The target here was a DUF1330 domain-containing protein from a Burkholderiaceae bacterium, possibly shown as a single domain of the full protein. The binder was a nanobody of 114 residues, a single antibody domain that reaches its target mainly through three loops, CDR1, CDR2 and CDR3. Both chains are numbered sequentially from their first residue, so the nanobody numbers don't follow an antibody scheme.

Target sequence: MPAYLVGTIRITDDSRWQQYVKRVGATFTAQGGKVLFRAVSAAQLNGQAHGDRIVVAEFADLQALKRWHDSAEYQELIALREAGADVVLTAYET

Starting nanobody: DVQLQESGGGLVQAGGSLRLSCAASGSISSMKLVGWWRQAPGKEREFVARILKGKSDYLADSVKGRFTISIDSAENTLALQMNRLKPEDTAVYYCFAYDSSKYWGQGTQVTVSS

Here is the predicted structure of the unmutated complex.
């Protein structure tokens, strides 16, 4: 059953965030993850969003998603991620 | 330039415990991320545990519940307490730190016999 990573992002340092974005793609590919899309908020229709950017990635299952998150390569990038943005990452199952 | 040195590795029987320590030439508590990675013979380096400055720790699923990571600010060391060790925990364990550059230790061997 596919699993989905949903990230919501509020950029706090654009230079550091762009460095993270340039490097994170390879970590997804290494663990079989596929970015489905990235988007920027256009309108707040109800409630309060965490950030103004979203990323959605697909993995074959939750085990693959967790393997990506726990990977040596991704975990090395987390300090850079935190330096560039406030990020909420959530795993969803179908 | 920060230098990291691991200690506390050795040979232990399955089910046993070891405590690894990492000494740093700079302040560990000032780093943005500190942690432990490991590499077994013939395998790629694997994440074990890390602490983000000002946030909770995080451990890989394979060691969660058995390992504990901590900072001793008074001694300026990063520690990894390893309990209920298994043969698959056999590896060279590396201390890692990041502030704006990456710093790696030389590694300490942990061998768990069955």

Every structure and every binding effect described here was computed, and none was measured at the bench.

In its predicted pose, the starting nanobody sat mostly against target helices, on a stretch running from K66 to A83, with the strand residues D86 to V88 nearby. The middle of the contact was greasy: L33 in CDR1 lay against target I78 and A79, L52 in CDR2 touched I78 and E82, and Y98 in CDR3 covered A79. Around that core were polar contacts. R50 in CDR2 hydrogen-bonded to target Q75 and rested on I78, while Y58, also in CDR2, hydrogen-bonded to H69 and D70 and lay over both of them and Q75. Two binder lysines paired with target acids, K55 with E82 and K102 with E76. The framework helped too: W37 sat against A72, Q75 and E76 and hydrogen-bonded to the backbone of A72, F47 touched D70 and Q75, W104 touched E76, and the backbone of D61 hydrogen-bonded to D70. Two binder acids lay near target acids, E44 by E73 and D61 by D70, which is not ideal. This was the first parent sequence.

We began in CDR2 with R50->Y. The mutant was far inferior by the score, and the parent sequence stayed. The arginine had held Q75 by a hydrogen bond while lying along I78. With tyrosine, the model gave no dependable placement, so the new contacts can't be read. A likely reason is that a rigid ring could not stand in for a long, flexible, charged chain that served a polar and a greasy neighbor at once.

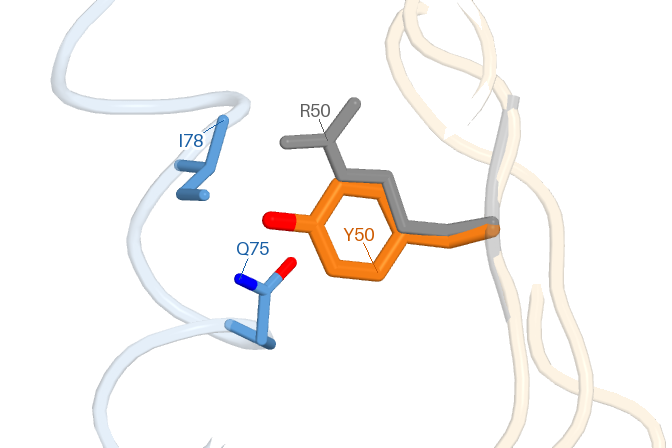
R50->Y beside target residues Q75 and I78, with the old side chain in gray, the new one in orange and the target's residues in blue; the mutant is laid onto the earlier pose. These views use one predicted model apiece and draw its polar contacts as dashes; the text goes by what most predictions agree on, which may be fewer bonds.

Next came a triple mutant, Y58->F/F96->Y/K102->Y, with one change in CDR2 and two in CDR3. By the score it was far inferior to the parent sequence, which was kept. Y58 had hydrogen-bonded to target H69 and D70, and phenylalanine keeps the ring but has no hydroxyl to do that. K102 had formed a salt bridge with E76, and tyrosine has no positive charge to replace it. F96 had made no steady contact. Either loss might have contributed, but the three changes came together and the pose was unreliable, so none can be singled out.

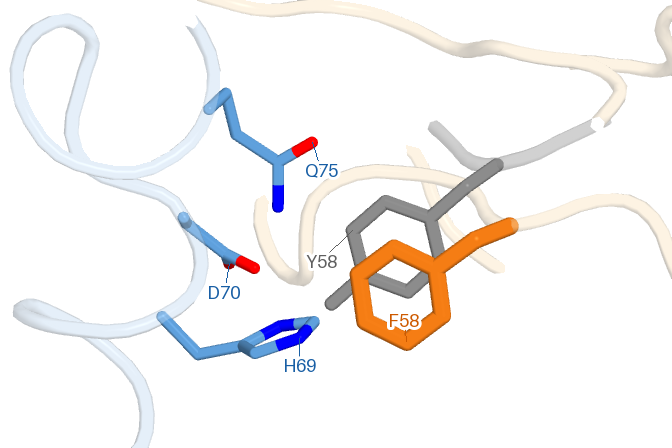
Y58->F from the triple mutant, with target residues H69, D70 and Q75.

Another triple followed, L33->N/L52->Y/K102->F, touching all three loops. This mutant, too, was far inferior by the score, and nothing was carried forward. In the parent, L33 had rested on I78 and A79, L52 on I78 and E82, and K102 had paired with E76. The changes put a polar amide in a greasy spot, a larger side chain beside it, and a neutral ring where a positive charge had faced an acid. All three are plausible costs, but this mutant can't divide the blame, and its pose could not be trusted.

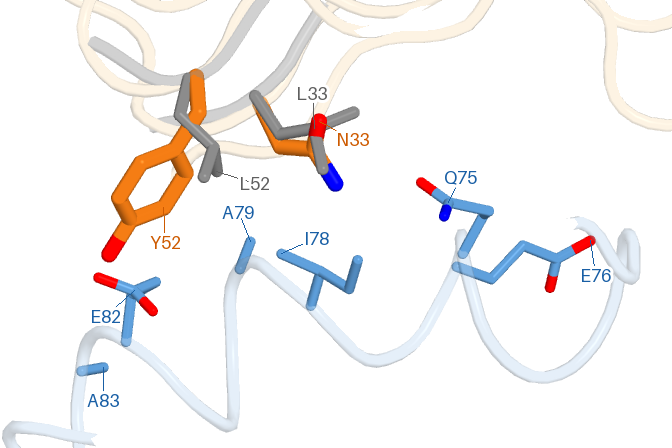
L33->N and L52->Y, laid onto the earlier pose, with target residues Q75, E76, I78, A79, E82 and A83.

We then returned to position 58 alone, with Y58->N. It was far inferior by the score, and the parent sequence remained in place. Tyrosine had combined hydrogen bonds to H69 and D70 with broad contact across H69, D70 and Q75. Asparagine can still hydrogen-bond, but it is small and has no aromatic ring, and the model found no convincing pose for it. The inference is that polarity alone was not enough here.

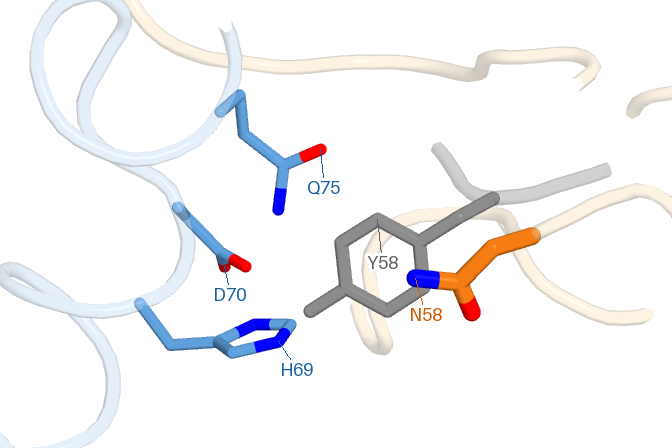
Y58->N, with target residues H69, D70 and Q75.

At the same position, Y58->H gave a different kind of test. By the score this mutant was level with the parent sequence, so it was not adopted. Histidine kept the hydrogen bonds to target H69 and D70 and still lay against H69, though its contact with D70 and Q75 beyond those bonds was gone. It has both an aromatic ring and polar nitrogens, which probably explains why it was tolerated when asparagine was not.

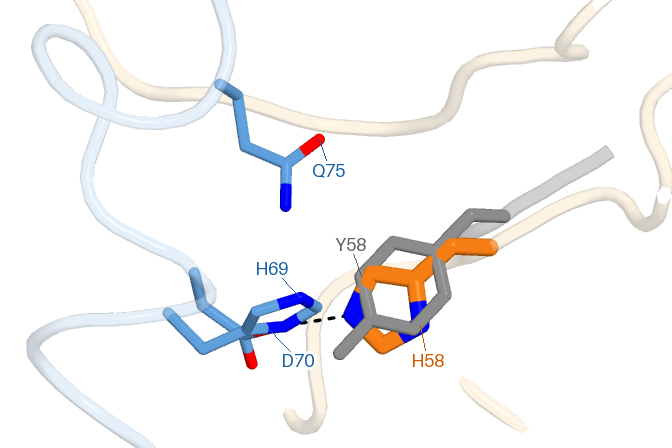
Y58->H, with target residues H69, D70 and Q75.

The next mutant, L33->F/K55->D/Y98->I, again changed all three loops. It was inferior by the score, though not drastically, and the parent sequence was retained. F33 made only faint contact with Q75 and A79, where leucine had rested firmly on I78 and A79. D55 lost the salt bridge to E82, as expected when a negative charge replaces a positive one near an acid. I98 still touched A79. Elsewhere, D61 gained a salt bridge with K66, but the hydrogen bonds from W37 to the backbone of A72 and from R50 to Q75 disappeared, as did W104's contact with E76. The charge reversal at 55 is a reasonable suspect, but the mutant doesn't isolate it.

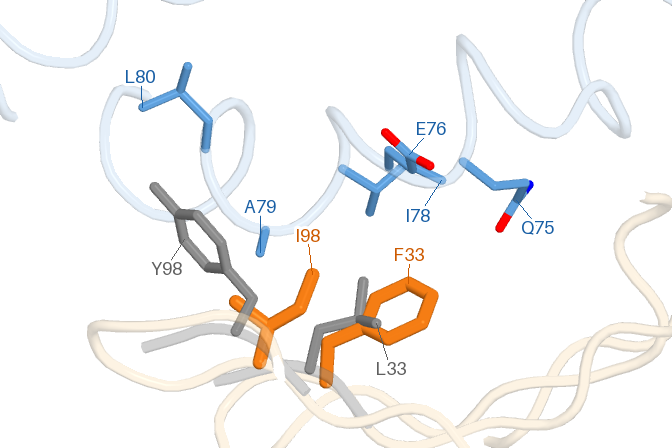
L33->F and Y98->I, with target residues Q75, E76, I78, A79 and L80.

L33->N was then made on its own. The mutant was far inferior by the score, so leucine stayed. The contact with I78 was lost and only a weak touch on A79 remained. Interestingly, two salt bridges appeared, K55 with target D86 and D61 with K66, while K102 let go of E76, W37 lost its bond to the backbone of A72, and F47 came away from D70. The simplest inference is that a polar amide suited this greasy patch poorly, and that the new charge pairs didn't make up for it.

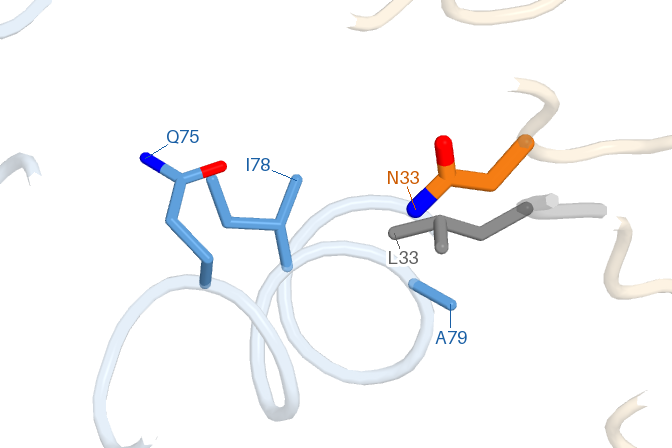
L33->N, with target residues Q75, I78 and A79.

In CDR2, L52->K put a positive charge close to target E82, which looks attractive on paper. By the score it was far inferior, and the parent sequence was unchanged. The leucine had touched both I78 and E82, and no reliable pose emerged for the lysine. A charged chain next to I78 probably gave up greasy contact without a dependable return from the acid.

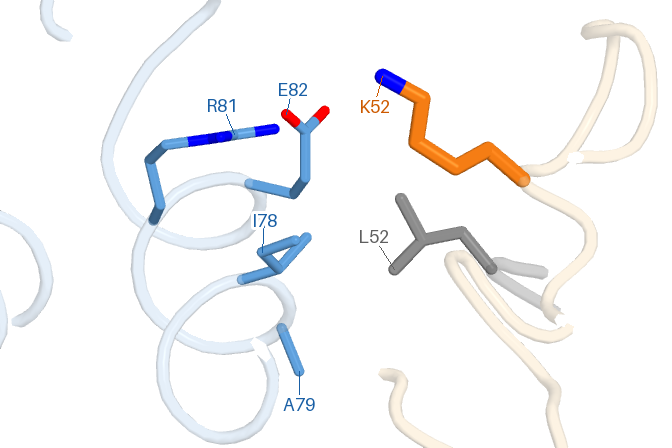
L52->K, with target residues I78, A79, R81 and E82.

V34->P came next, in CDR1, at a residue with no steady target contact. The mutant was inferior by the score, and valine was kept. Proline touched nothing on the target either, so any effect had to be indirect. D61 gained its salt bridge with K66, while W37 lost the hydrogen bond to the backbone of A72 and W104 lost E76. Proline restricts the backbone, and a disturbed loop may have shifted these neighbors.

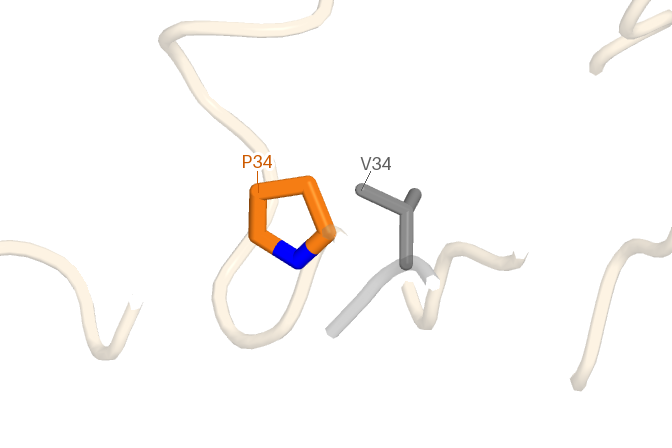
V34->P, at a position with no target residue close enough to be drawn.

Position 52 was tested again with L52->R. This mutant was also far inferior by the score, and the parent sequence stood. As with lysine, a long positive side chain replaced a compact greasy one beside I78 and E82, and the pose was not dependable. The likely reading is the same: the nearby acid did not make this a good place for a positive charge.

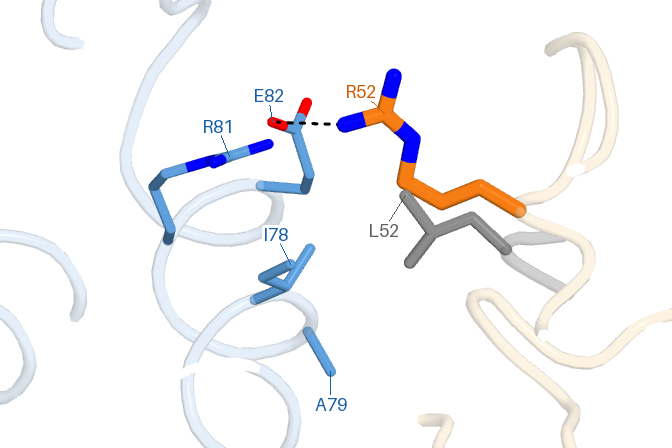
L52->R, with target residues I78, A79, R81 and E82.

Then came L33->F/F96->N/K102->E, with one change in CDR1 and two in CDR3. It was superior by the score, and all three changes were carried forward into a new parent sequence. F33 now rested on I78, A79 and E82, a wider contact than leucine had made. N96, like F96 before it, had no steady contact. E102 gave up the salt bridge with E76 and only grazed A79. K55 now paired with D86 and hydrogen-bonded to the backbone of V87, and A60 reached D70. On the other side of the ledger, W37 lost its bond to the backbone of A72, F47 lost D70, and L52 lost I78. The larger aromatic ring at 33 fits the gain, but the three changes were never separated, so the credit belongs to the set.

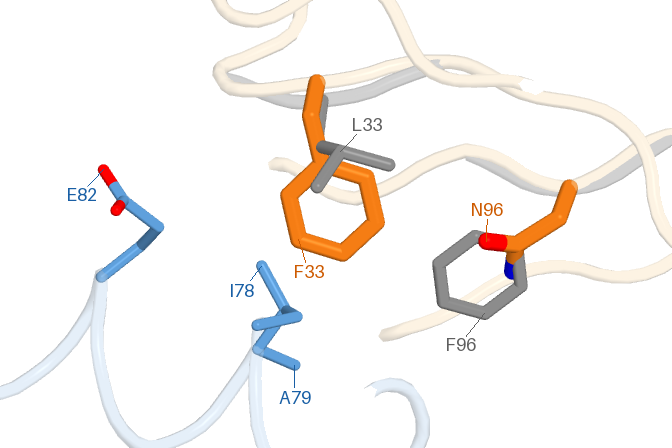
L33->F and F96->N, with the old binder laid onto the new pose, and target residues I78, A79 and E82.

On this new parent we tried K55->E. By the score the mutant was far inferior, and lysine was kept. K55 had been paired with D86 and bonded to the backbone of V87. Glutamate reversed the charge, and the model lost a trustworthy pose. Repulsion between glutamate and the target's acid is the natural inference.

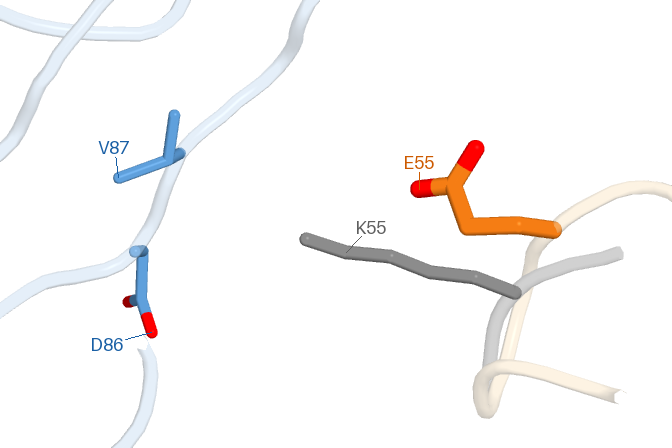
K55->E, with target residues D86 and V87.

D57->A followed, in CDR2, at a residue that made no steady contact. The mutant was superior by the score, and alanine was carried forward. It touched nothing on the target either. Nearby, Y58 regained a hydrogen bond to H69, but F33 lost E82 and K55 lost its bond to the backbone of V87. Those mixed shifts don't explain the gain. Removing a negative charge from a loop that faces several target acids may have helped, but that is only a guess.

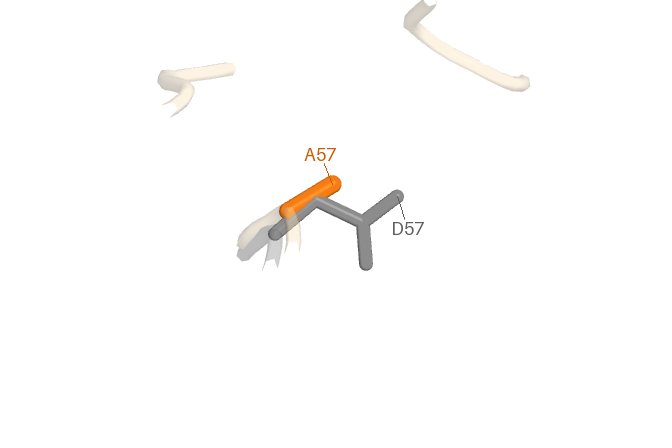
D57->A, at a position with no target residue close enough to be drawn.

With that parent, Y58->K was made. It was far inferior by the score, and tyrosine stayed. The parent's Y58 hydrogen-bonded to H69 and D70 and lay against both. Lysine could in principle pair with D70, yet no dependable pose appeared. Losing the aromatic ring, as asparagine also did, is the probable cost.

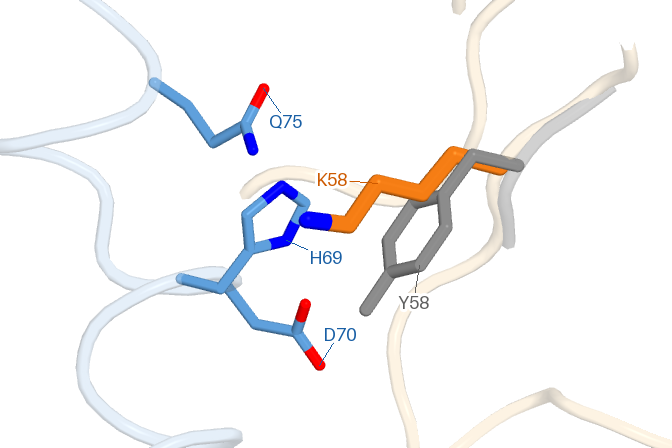
Y58->K, laid onto the earlier pose, with target residues H69, D70 and Q75.

Y98->I was next, now alone in CDR3. This mutant was far inferior by the score, and the parent sequence was kept. The isoleucine still rested on A79, as the tyrosine had. L52 even regained I78, and K55 paired with E82. Against that, F33 came off A79, and R50 ended up near target R81, where like charges repel. The contacts don't fully account for so large a drop, though that crowding of positive charges may be part of it.

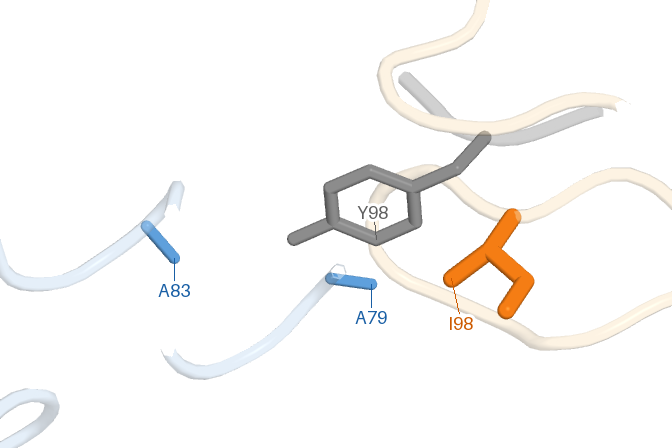
Y98->I, with target residues A79 and A83.

R50->S then revisited the arginine. The mutant was far inferior by the score, and arginine remained. The parent's R50 had still been bonded to Q75 and resting on I78. Serine is polar but short, and the model offered no reliable pose. It was probably too small to replace either contact.

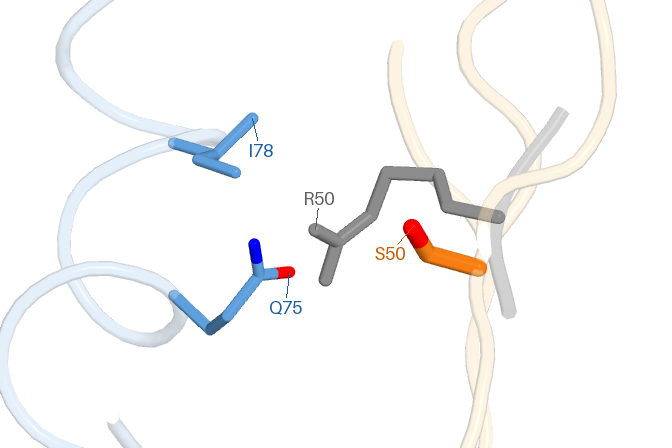
R50->S, with target residues Q75 and I78.

L52->Y, also in CDR2, was tested by itself. Its score was far inferior to the parent's, and leucine was kept. This case is instructive, because many contacts looked good. Y52 touched I78 and hydrogen-bonded to R81, and K32 in CDR1 formed a salt bridge with E82, rested on it and hydrogen-bonded to its backbone. The leucine's own contact with E82 was gone, and so was the salt bridge between D61 and K66. The contacts leave the size of the loss unexplained; perhaps the larger side chain fitted poorly.

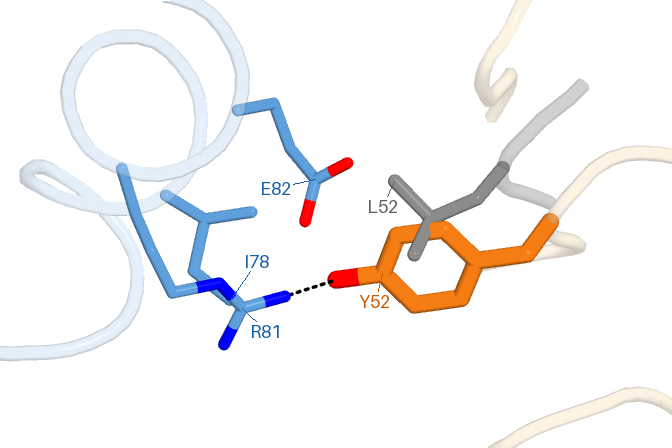
L52->Y, with target residues I78, R81 and E82.

S56->G changed another CDR2 residue without a steady target contact. The mutant was superior by the score, and glycine was carried forward. It made no contact of its own. F33 regained E82 and K55 regained its bond to the backbone of V87, while Y58 lost its bond to H69. Glycine is small and flexible, so the loop may have settled more easily, though the contacts don't prove it.

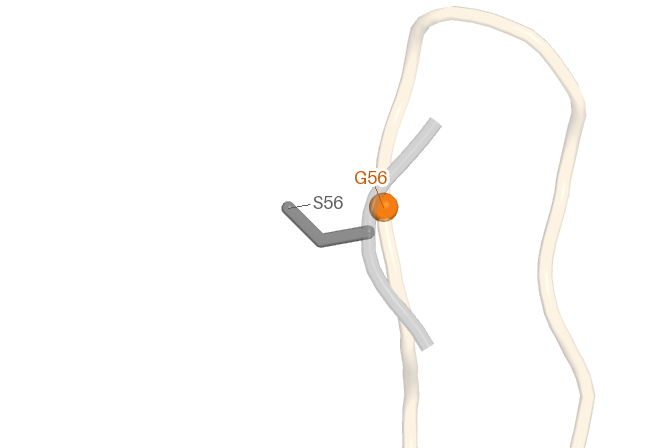
S56->G, at a position with no target residue close enough to be drawn.

That mutant was the best design overall. It carried L33->F, S56->G, D57->A, F96->N and K102->E, and by the score it was far superior to the starting nanobody.

Final nanobody: DVQLQESGGGLVQAGGSLRLSCAASGSISSMKFVGWWRQAPGKEREFVARILKGKGAYLADSVKGRFTISIDSAENTLALQMNRLKPEDTAVYYCNAYDSSEYWGQGTQVTVSS

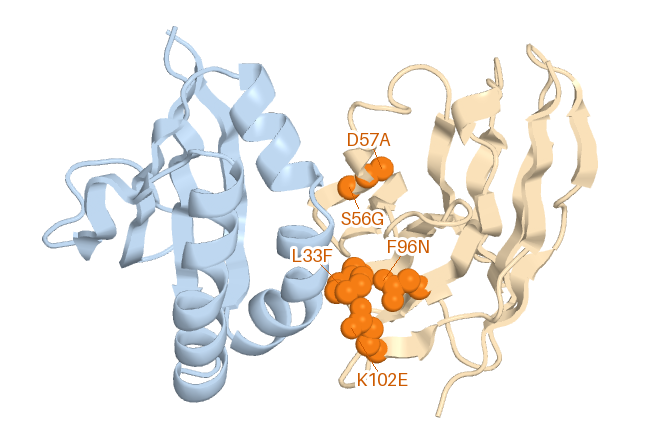
The whole final complex, with the target in pale blue, the binder in pale orange, and the side chains that differ from the start shown as orange spheres.

So what did this target want, as far as the predictions go? They favored a greasy center at I78 and A79. Position 33 needed a nonpolar side chain: asparagine alone was far inferior, while phenylalanine appeared in one inferior set and one superior set, so its own value is likely but unproven. Position 52 favored leucine over lysine, arginine and tyrosine, all larger and more polar. Position 98 favored tyrosine over isoleucine, even though both touched A79.

Around that center, position 50 favored arginine, which served Q75 and I78 together. Position 58 favored an aromatic ring that can also hydrogen-bond to H69 or D70. Tyrosine and histidine came out level, asparagine and lysine did badly, and phenylalanine was tried only in company. Position 55 called for a positive charge facing E82 or D86; glutamate alone was far inferior, and aspartate was part of an inferior set. In the framework, W37, F47, A60 and D61 supported the final pose, D61 through its salt bridge with K66 and its backbone bond to D70, but none of them was varied.

The predictions advise against acids at 55, polar or charged swaps at 52, and proline at 34. They also suggest that quiet positions deserve attention, since alanine at 57 and glycine at 56 each helped without touching the target. The salt bridge from K102 to E76 proved dispensable, at least alongside the changes at 33 and 96. And a longer list of contacts did not guarantee a better predicted binder, as tyrosine at 52 showed.